# A nanobody against a Cellvibrionales PII-uridylyltransferase/glutamine-synthetase adenylyltransferase domain-containing protein

Target sequence: MRARMRSELTAQKDNATRFDLKRDPGGIVDIEFVVQFLVLAHADEFPSLTKWSDVIRLLEALGQKLLISPADASALSEAYLAYRGAIHVLTLEGLGPRVSDAAYSSQREQVRRVAESLLPGL

Starting nanobody (VHH): QVQLAESGGGLVQAGGSLRLSCAASGRTSIIIAMGWFRQAPGKERDFVAGIETSDGTTYYADSVKGRFTITRDNYKNTLYLQMDSLKPEDTAVYYCKGLIRDDPGSFRESVWGQGTLVTVSS

In silico complex, binder last:
């Protein structure tokens, strides 16, 4: 039950390195920094951005205002939801927010590409 | 390095049609998305419609779905907005926007046209 789900979500014994869903490059913190940066950078032009605190709603608004492409907004939203879902499961199992280094590689790449293109030196 | 020029605005009766054009010039290969926005006095610019330059995926504000159509002519580097079934509420200055990806240096630039006035009389 819990042990099976934990085993399926982590491959720690088979990998030398793990991916931290929150803090590693391509993770949740990067998505949140992208959102915070774009809201702050464009709040004068689009004051309505300051009325939302939900990351998914903000990503949708940023895409619709062409502050990031709508495709990039969708990619970050999908990654954010996937990471939050994985963290929720890991937390119910008493585990930290780390998964196999092979997990989520396409989502991690998309998030890193967007974050690096927007926030050089992030 | 990218310039946008709108045309096609004017006065039209409710229920009528207009076609807006936005000619892009300069380094147009770095434009990753384009869109139409509109602005009523004292309000922020509202998203109307957008298009991804890579695959032509289109997006519309709920208020214009089924009435407006965005298209892009890749050979002319021109963005169009076909506006049908116009209502007085569509009265605004319409702006063309390009979202720019510039590999050396700034990653989050956008360029605006100067706007074209659309007036829909009842």
């Amino acid at each position: 039950m819990r042990a099976r789900m934990r085993s399926e979500l982590t491959a720690q014994k088979d990998n030398a390195t793990r991916f931290d869903l929150k803090r590693d490059p391509g993770g949740i913190v990067d998505i949140e920094f992208v959102v915070q940066f774009l809201v702050l950078a464009h709040a004068d032009e689009f004051p309505s951005l300051t009325k939302w605190s939900d990351v998914i709603r903000l990503l949708e608004a940023l895409g619709q205002k062409l502050l990031i492409s709508p495709a990039d907004a969708s990619a970050l939203s999908e990654a954010y939801l996937a990471y939050r879902g994985a963290i929720h499961v890991l937390t119910l199992e008493g585990l930290g927010p780390r998964v196999s280094d092979a997990a989520y590689s396409s989502q991690r790449e998309q998030v890193r590409r967007v974050a690096e293109s927007l926030l050089p030196g992030l | 390095q990218v310039q946008l020029a709108e045309s096609g605005g004017g006065l039209v009766q409710a229920g009528g049609s207009l076609r807006l054009s936005c000619a892009a010039s300069g380094r147009t290969s770095i434009i990753i998305a384009m869109g139409w926005f509109r602005q009523a006095p004292g309000k922020e610019r509202d998203f109307v419609a957008g298009i991804e330059t890579s695959d032509g995926t289109t997006y519309y504000a709920d208020s214009v779905k089924g009435r407006f159509t965005i298209t892009r002519d890749n050979y002319k580097n021109t963005l169009y907005l076909q506006m049908d079934s116009l209502k007085p509420e569509d009265t605004a200055v319409y702006y063309c926007k390009g979202l720019i990806r510039d590999d050396p240096g700034s990653f989050r630039e956008s360029v605006w046209g100067q706007g074209t006035l659309v007036t829909v009389s009842s």

The site comprises helix and loop residues in three target segments, around E45–S48, Q64–D72 and E116–P120. In the starting binder's framework, F37 and F47 rest against target Q64–L66, W112 hydrogen-bonds to target E45, and E44 bonds to target S48 and pairs with K65. From CDR3, K97 hydrogen-bonds to the target backbone at K65 and L66.

Structures and outcomes alike are computed, so each change in binding is a prediction rather than a measurement. Numbering is sequential along each chain and follows no antibody scheme. Every step mutates the template, the best binder so far, and is compared with it.

## CDR1 and CDR2 beside the central segment

Step 1 is I32M+M34K+Y59L. Binder I32 and M34 graze target S69 and L66, respectively, while Y59 lies against target P70. The variant is predicted to bind far worse and cannot be placed reliably. Aromatic rings pack well with proline, so losing the tyrosine may contribute.

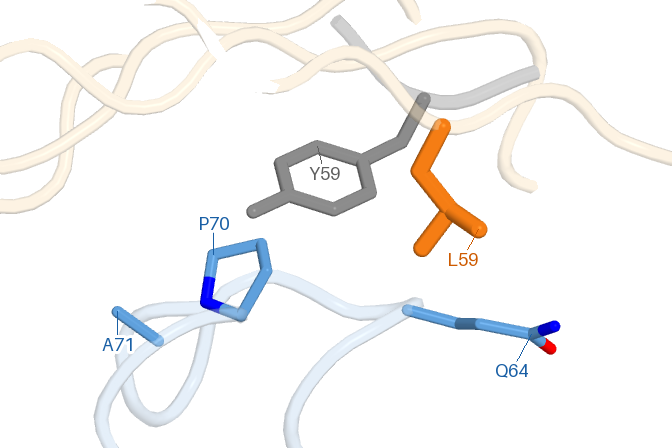
Y59L near target Q64, P70 and A71, with the old side chain gray, the new one orange and target residues blue. Only one of the repeated predictions is pictured each time, with dashes for its possible hydrogen bonds; a bond that most other predictions lack is treated as absent in the text.

## CDR3 and the target's C-terminal segment

Step 2 makes M34E+R108L. M34 is marginally in contact with target L66, and R108 forms a salt bridge with target D72 while touching L118. Predicted binding improves, and this becomes the template. E34 remains peripheral, whereas L108 meets target I68 and L118 and makes a main-chain hydrogen bond with S117. Nonpolar packing and backbone pairing plausibly outweigh the lost salt bridge, although the two mutations are not separated.

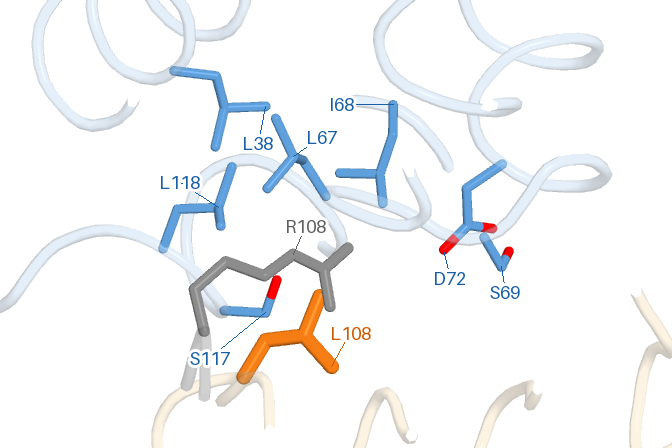
R108L among target I68, D72, S117 and L118.

In step 3, S106I+F107V+S110G, F107 initially covers target S117, L119 and P120. Binder S106 only brushes target S117, as S110 does L66 and L67. The variant is predicted to bind about equally well, and the template stays. I106 and V107 just reach target S117, and G110 has no lasting contact. A new salt bridge between binder R101 and target D72 may offset the lost packing.

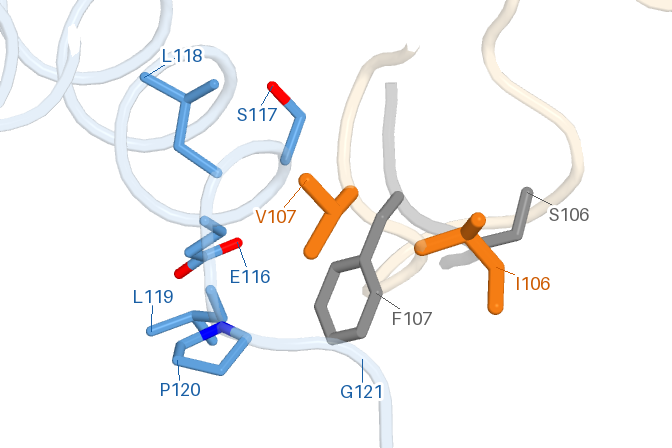
F107V and S106I beside target S117, L119 and P120.

## The CDRs along the central and C-terminal segments

Step 4 introduces E52L+S110T. E52 touches target A71 and hydrogen-bonds to its backbone, while S110 skims target L66 and L67. Binding is predicted to be much worse, with no dependable pose. A leucine side chain cannot make that hydrogen bond, which seems a likelier cause than the conservative change at 110.

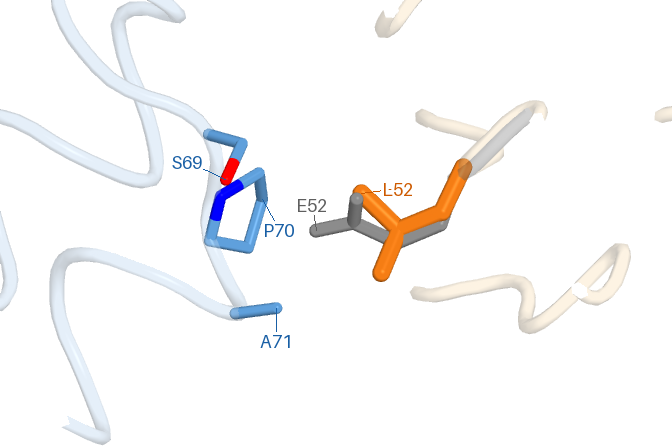
E52L near target S69, P70 and A71, with the variant laid onto the template's pose.

Step 5 combines A33V+I100V+F107L. A33 scarcely reaches target L66, S69 and P70, I100 has no persistent contact, and F107 lies over target S117, L119 and P120. This design is predicted to bind better, and all three mutations carry forward. V33 fits against target L66 and S69, L107 meets L118 and P120, and V100 still has no stable partner. Binder F47 gains target L66, while binder L99 loses packing with L66 and S69, and E52 with A71. The medium-sized aliphatic residues at 33 and 107 may fit these largely nonpolar patches more closely, but neither can be credited alone.

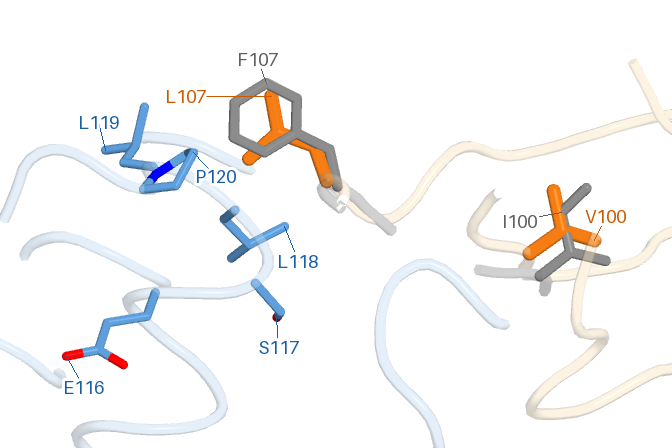
F107L and I100V with target E116 through P120.

Step 6 is G35S+E52H, where G35 lightly touches target L66 and E52 bonds to the backbone of target A71. The prediction is far worse binding, without a settled pose. Histidine may miss the hydrogen-bond geometry, or serine may crowd the space beside L66.

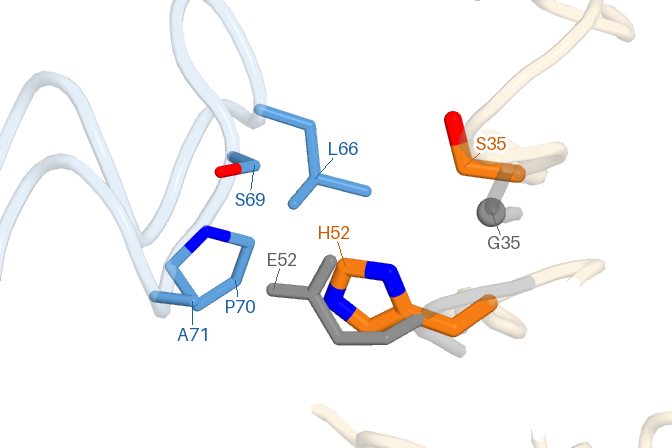
E52H and G35S with target L66, S69, P70 and A71.

Step 7, E34L+E52Q+Y59F, alters the residues that graze target L66, bond to A71 and cover P70, respectively. The variant is expected to bind much worse, and its placement is uncertain. Both CDR2 mutations roughly preserve shape, so the carboxylate or the hydroxyl may matter, though E34L could also be responsible.

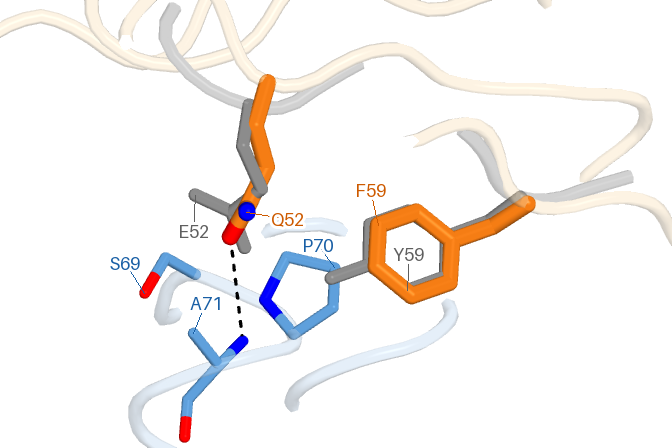
E52Q and Y59F beside target S69, P70 and A71.

Step 8 makes Y59K+L107F+S110H. Y59 rests on target P70, L107 contacts L118 and P120, and S110 sits at the edge of L66 and L67. Predicted binding falls sharply. K59 hardly reaches target P70, F107 returns to S117, L119 and P120, and H110 meets target H42 and L67. The histidine's contacts apparently cannot make up for weaker packing at P70 and the loss of the leucine.

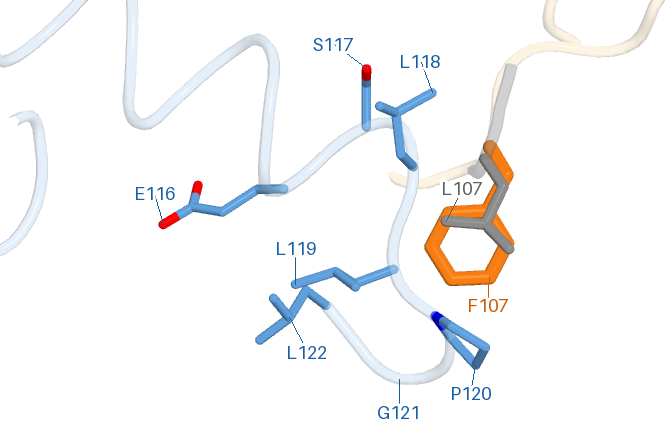
L107F beside target S117, L118, L119 and P120.

In step 9, Y59F+R101E, the template's Y59 contacts target P70 and its R101 brushes target S117. The variant is predicted to bind far worse and has no trustworthy pose. The template's contacts do not explain this, although the missing hydroxyl or repulsion between binder E101 and target D72 might contribute.

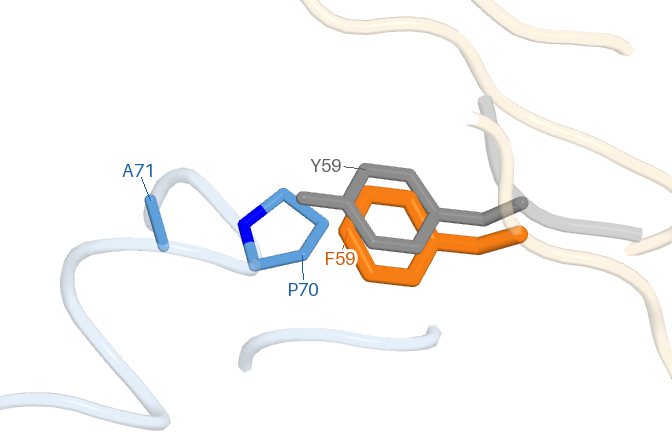
Y59F next to target P70 and A71.

## The surface around target L66 and its flanks

Step 10 introduces V33A+Y59W+K97R. V33 contacts target L66 and S69, Y59 covers P70, and K97 lies along target L66 while bonding to the K65 and L66 backbone. Much worse binding is predicted. R97 keeps the lysine's contacts and adds a salt bridge to target E45, and W59 still covers P70. However, A33 makes only glancing contact, binder F47 loses target L66, and binder E52 loses its bond to A71, although L99 regains target S69. The new ion pair seems insufficient to repay these scattered losses.

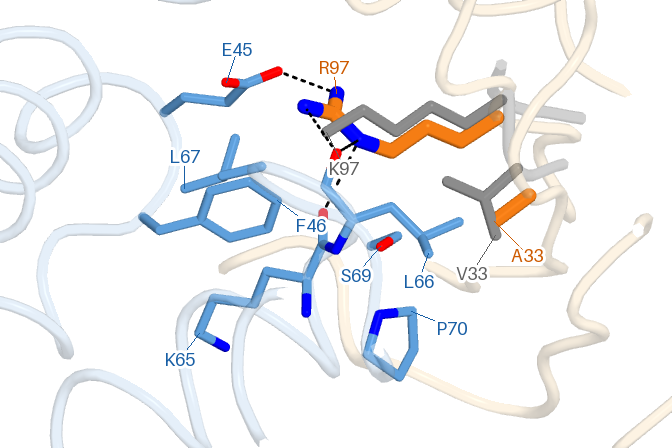
K97R and V33A with target E45, K65, L66 and S69.

Step 11 is G35S+E52Q, changing the glycine near target L66 and the glutamate bonded to target A71. The design is predicted to bind far worse, with no well-defined complex. Neutral glutamine may accept the backbone hydrogen bond less effectively, but as in step 6, G35S confounds that reading.

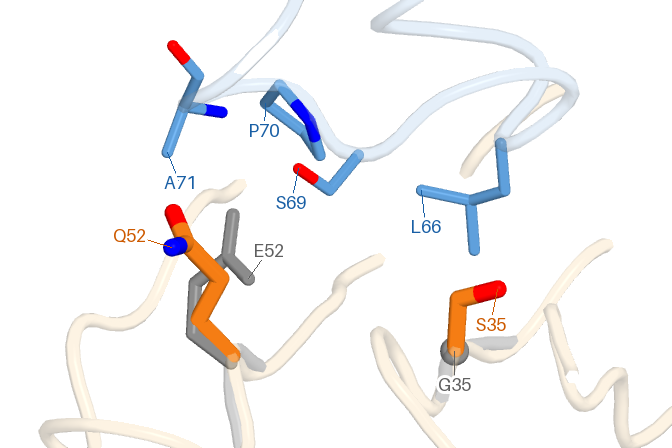
E52Q and G35S near target L66 and A71, with the variant laid onto the template's pose.

Step 12, V33Y+L107Y, replaces the valine against target L66 and S69 and the leucine against target L118 and P120. Computed binding is much worse, and no reliable pose emerges. Tyrosine is probably too bulky or too polar for at least one position.

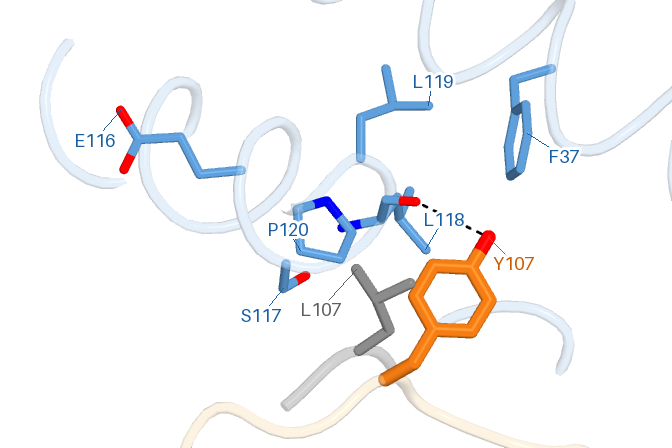
L107Y with target F37, L118 and P120.

## CDR3 beside target S117

Step 13 makes E34M+S106G+L108P. E34 and S106 lightly touch target L66 and S117, respectively. In this template, L108 leans on target S117 and pairs with its backbone. The variant is predicted to bind far worse. M34 and G106 remain peripheral and binder V33 gains target P70, while P108 touches target L118 but loses the backbone bond. Proline lacks an amide hydrogen and constrains the loop, which could account for the decline.

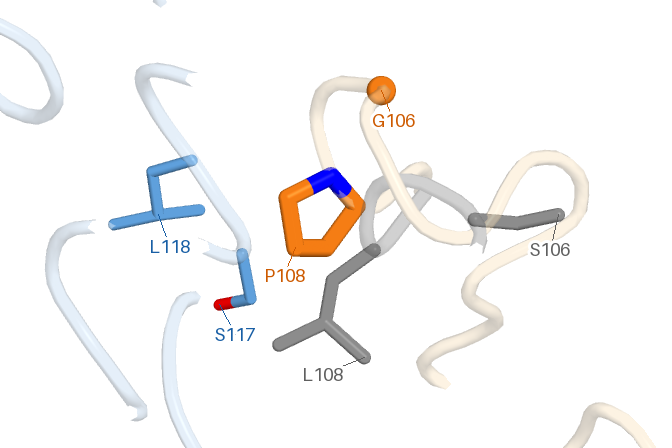
L108P and S106G beside target S117 and L118.

Step 14 combines R101S+L107V+L108Y. R101 grazes target S117, L107 contacts L118 and P120, and L108 holds the backbone bond to S117. Predicted binding is worse. That bond shifts to V107, while Y108 meets target I68 and L118 and hydrogen-bonds to D72. S101 stays marginal, and binder L99 regains target L66. The loop appears to rearrange, with gains that may not replace the packing of L107.

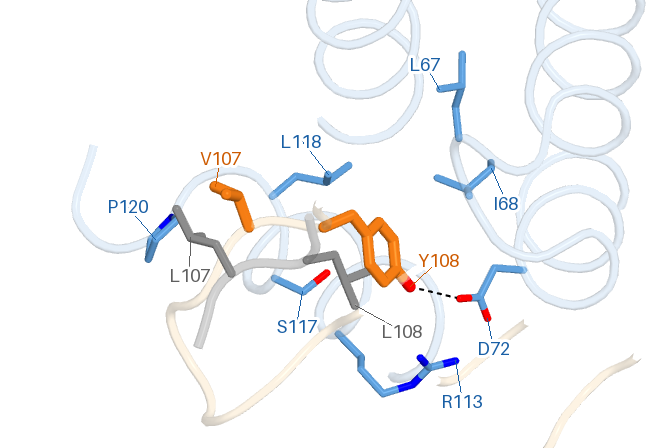
L108Y and L107V among target I68, D72, S117, L118 and P120.

## The central segment from target K65 to A71

Step 15 is Y59D+K97R+L99M. Y59 lies on target P70, K97 bonds to the K65 and L66 backbone, and L99 contacts target L67 and I68. The design is expected to bind much worse and cannot be positioned with confidence. Since R97 is compatible with a pose in step 10, suspicion falls more on the charged aspartate facing proline, or on the more flexible methionine.

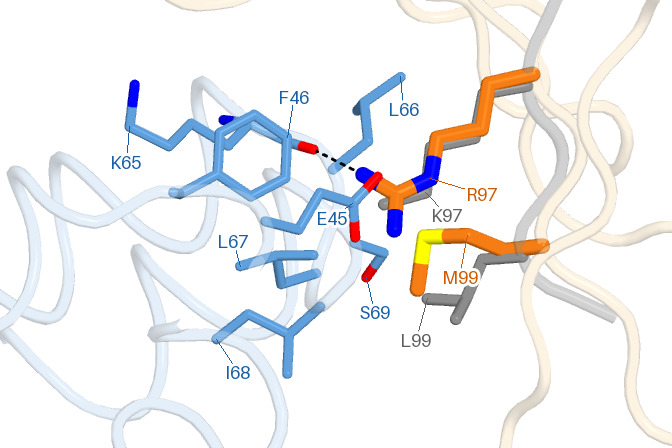
K97R and L99M with target E45 and K65 through S69.

Step 16 introduces V33S+E52A+S110I. V33 sits against target L66 and S69, E52 bonds to A71, and S110 skirts L66 and L67. The prediction is far worse binding, with an unresolved pose. Removing both a nonpolar contact and a hydrogen-bond acceptor is a plausible cause, and added bulk at 110 may compound it.

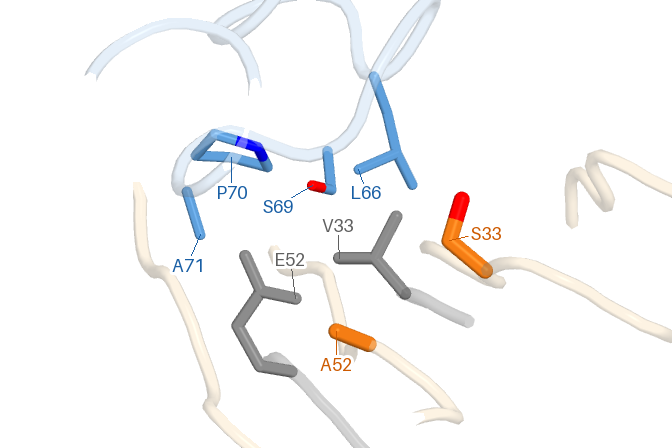
V33S and E52A with target L66, S69, P70 and A71.

## The interface as a whole

The best design is the step 5 template, carrying A33V+M34E+I100V+F107L+R108L. It is predicted to bind far better than the starting nanobody, and its interface is modelled with confidence.

Final sequence: QVQLAESGGGLVQAGGSLRLSCAASGRTSIIIVEGWFRQAPGKERDFVAGIETSDGTTYYADSVKGRFTITRDNYKNTLYLQMDSLKPEDTAVYYCKGLVRDDPGSLLESVWGQGTLVTVSS

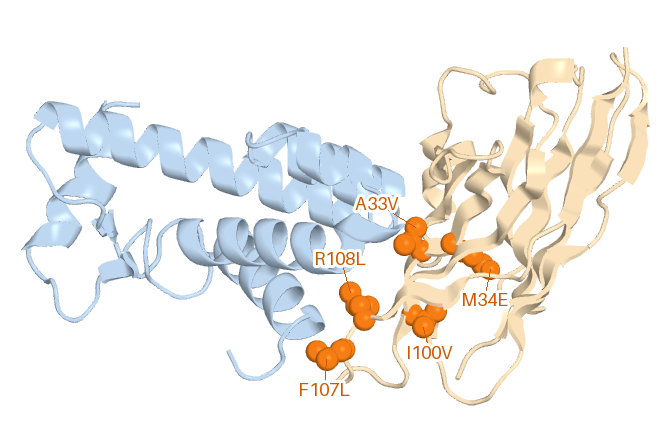
The final complex, with the target pale blue, the binder pale orange and side chains that differ from the start as orange spheres.

The predictions favor medium-sized aliphatic binder residues on this target's nonpolar patches: V33 against target L66 and S69, L99 against L67 and I68, and L107 against L118 and P120, with binder L108 pairing with the backbone of target S117. They also favor keeping binder Y59 over target P70, and E52 and K97 as charged partners for the target backbone. The framework aromatics F37, F47 and W112, together with E44, complete the interface, though alternatives there are untested.

The predictions disfavor every variant that replaces binder E52 or Y59, even conservatively. They also argue against serine at 35, arginine at 97, proline or tyrosine at 108, an aromatic ring at 107, and a smaller or much larger residue at 33. Because the mutations always come in combination, these preferences are inferences. Overall, close nonpolar fit and preserved backbone hydrogen bonds appear to serve predicted binding better than additional salt bridges.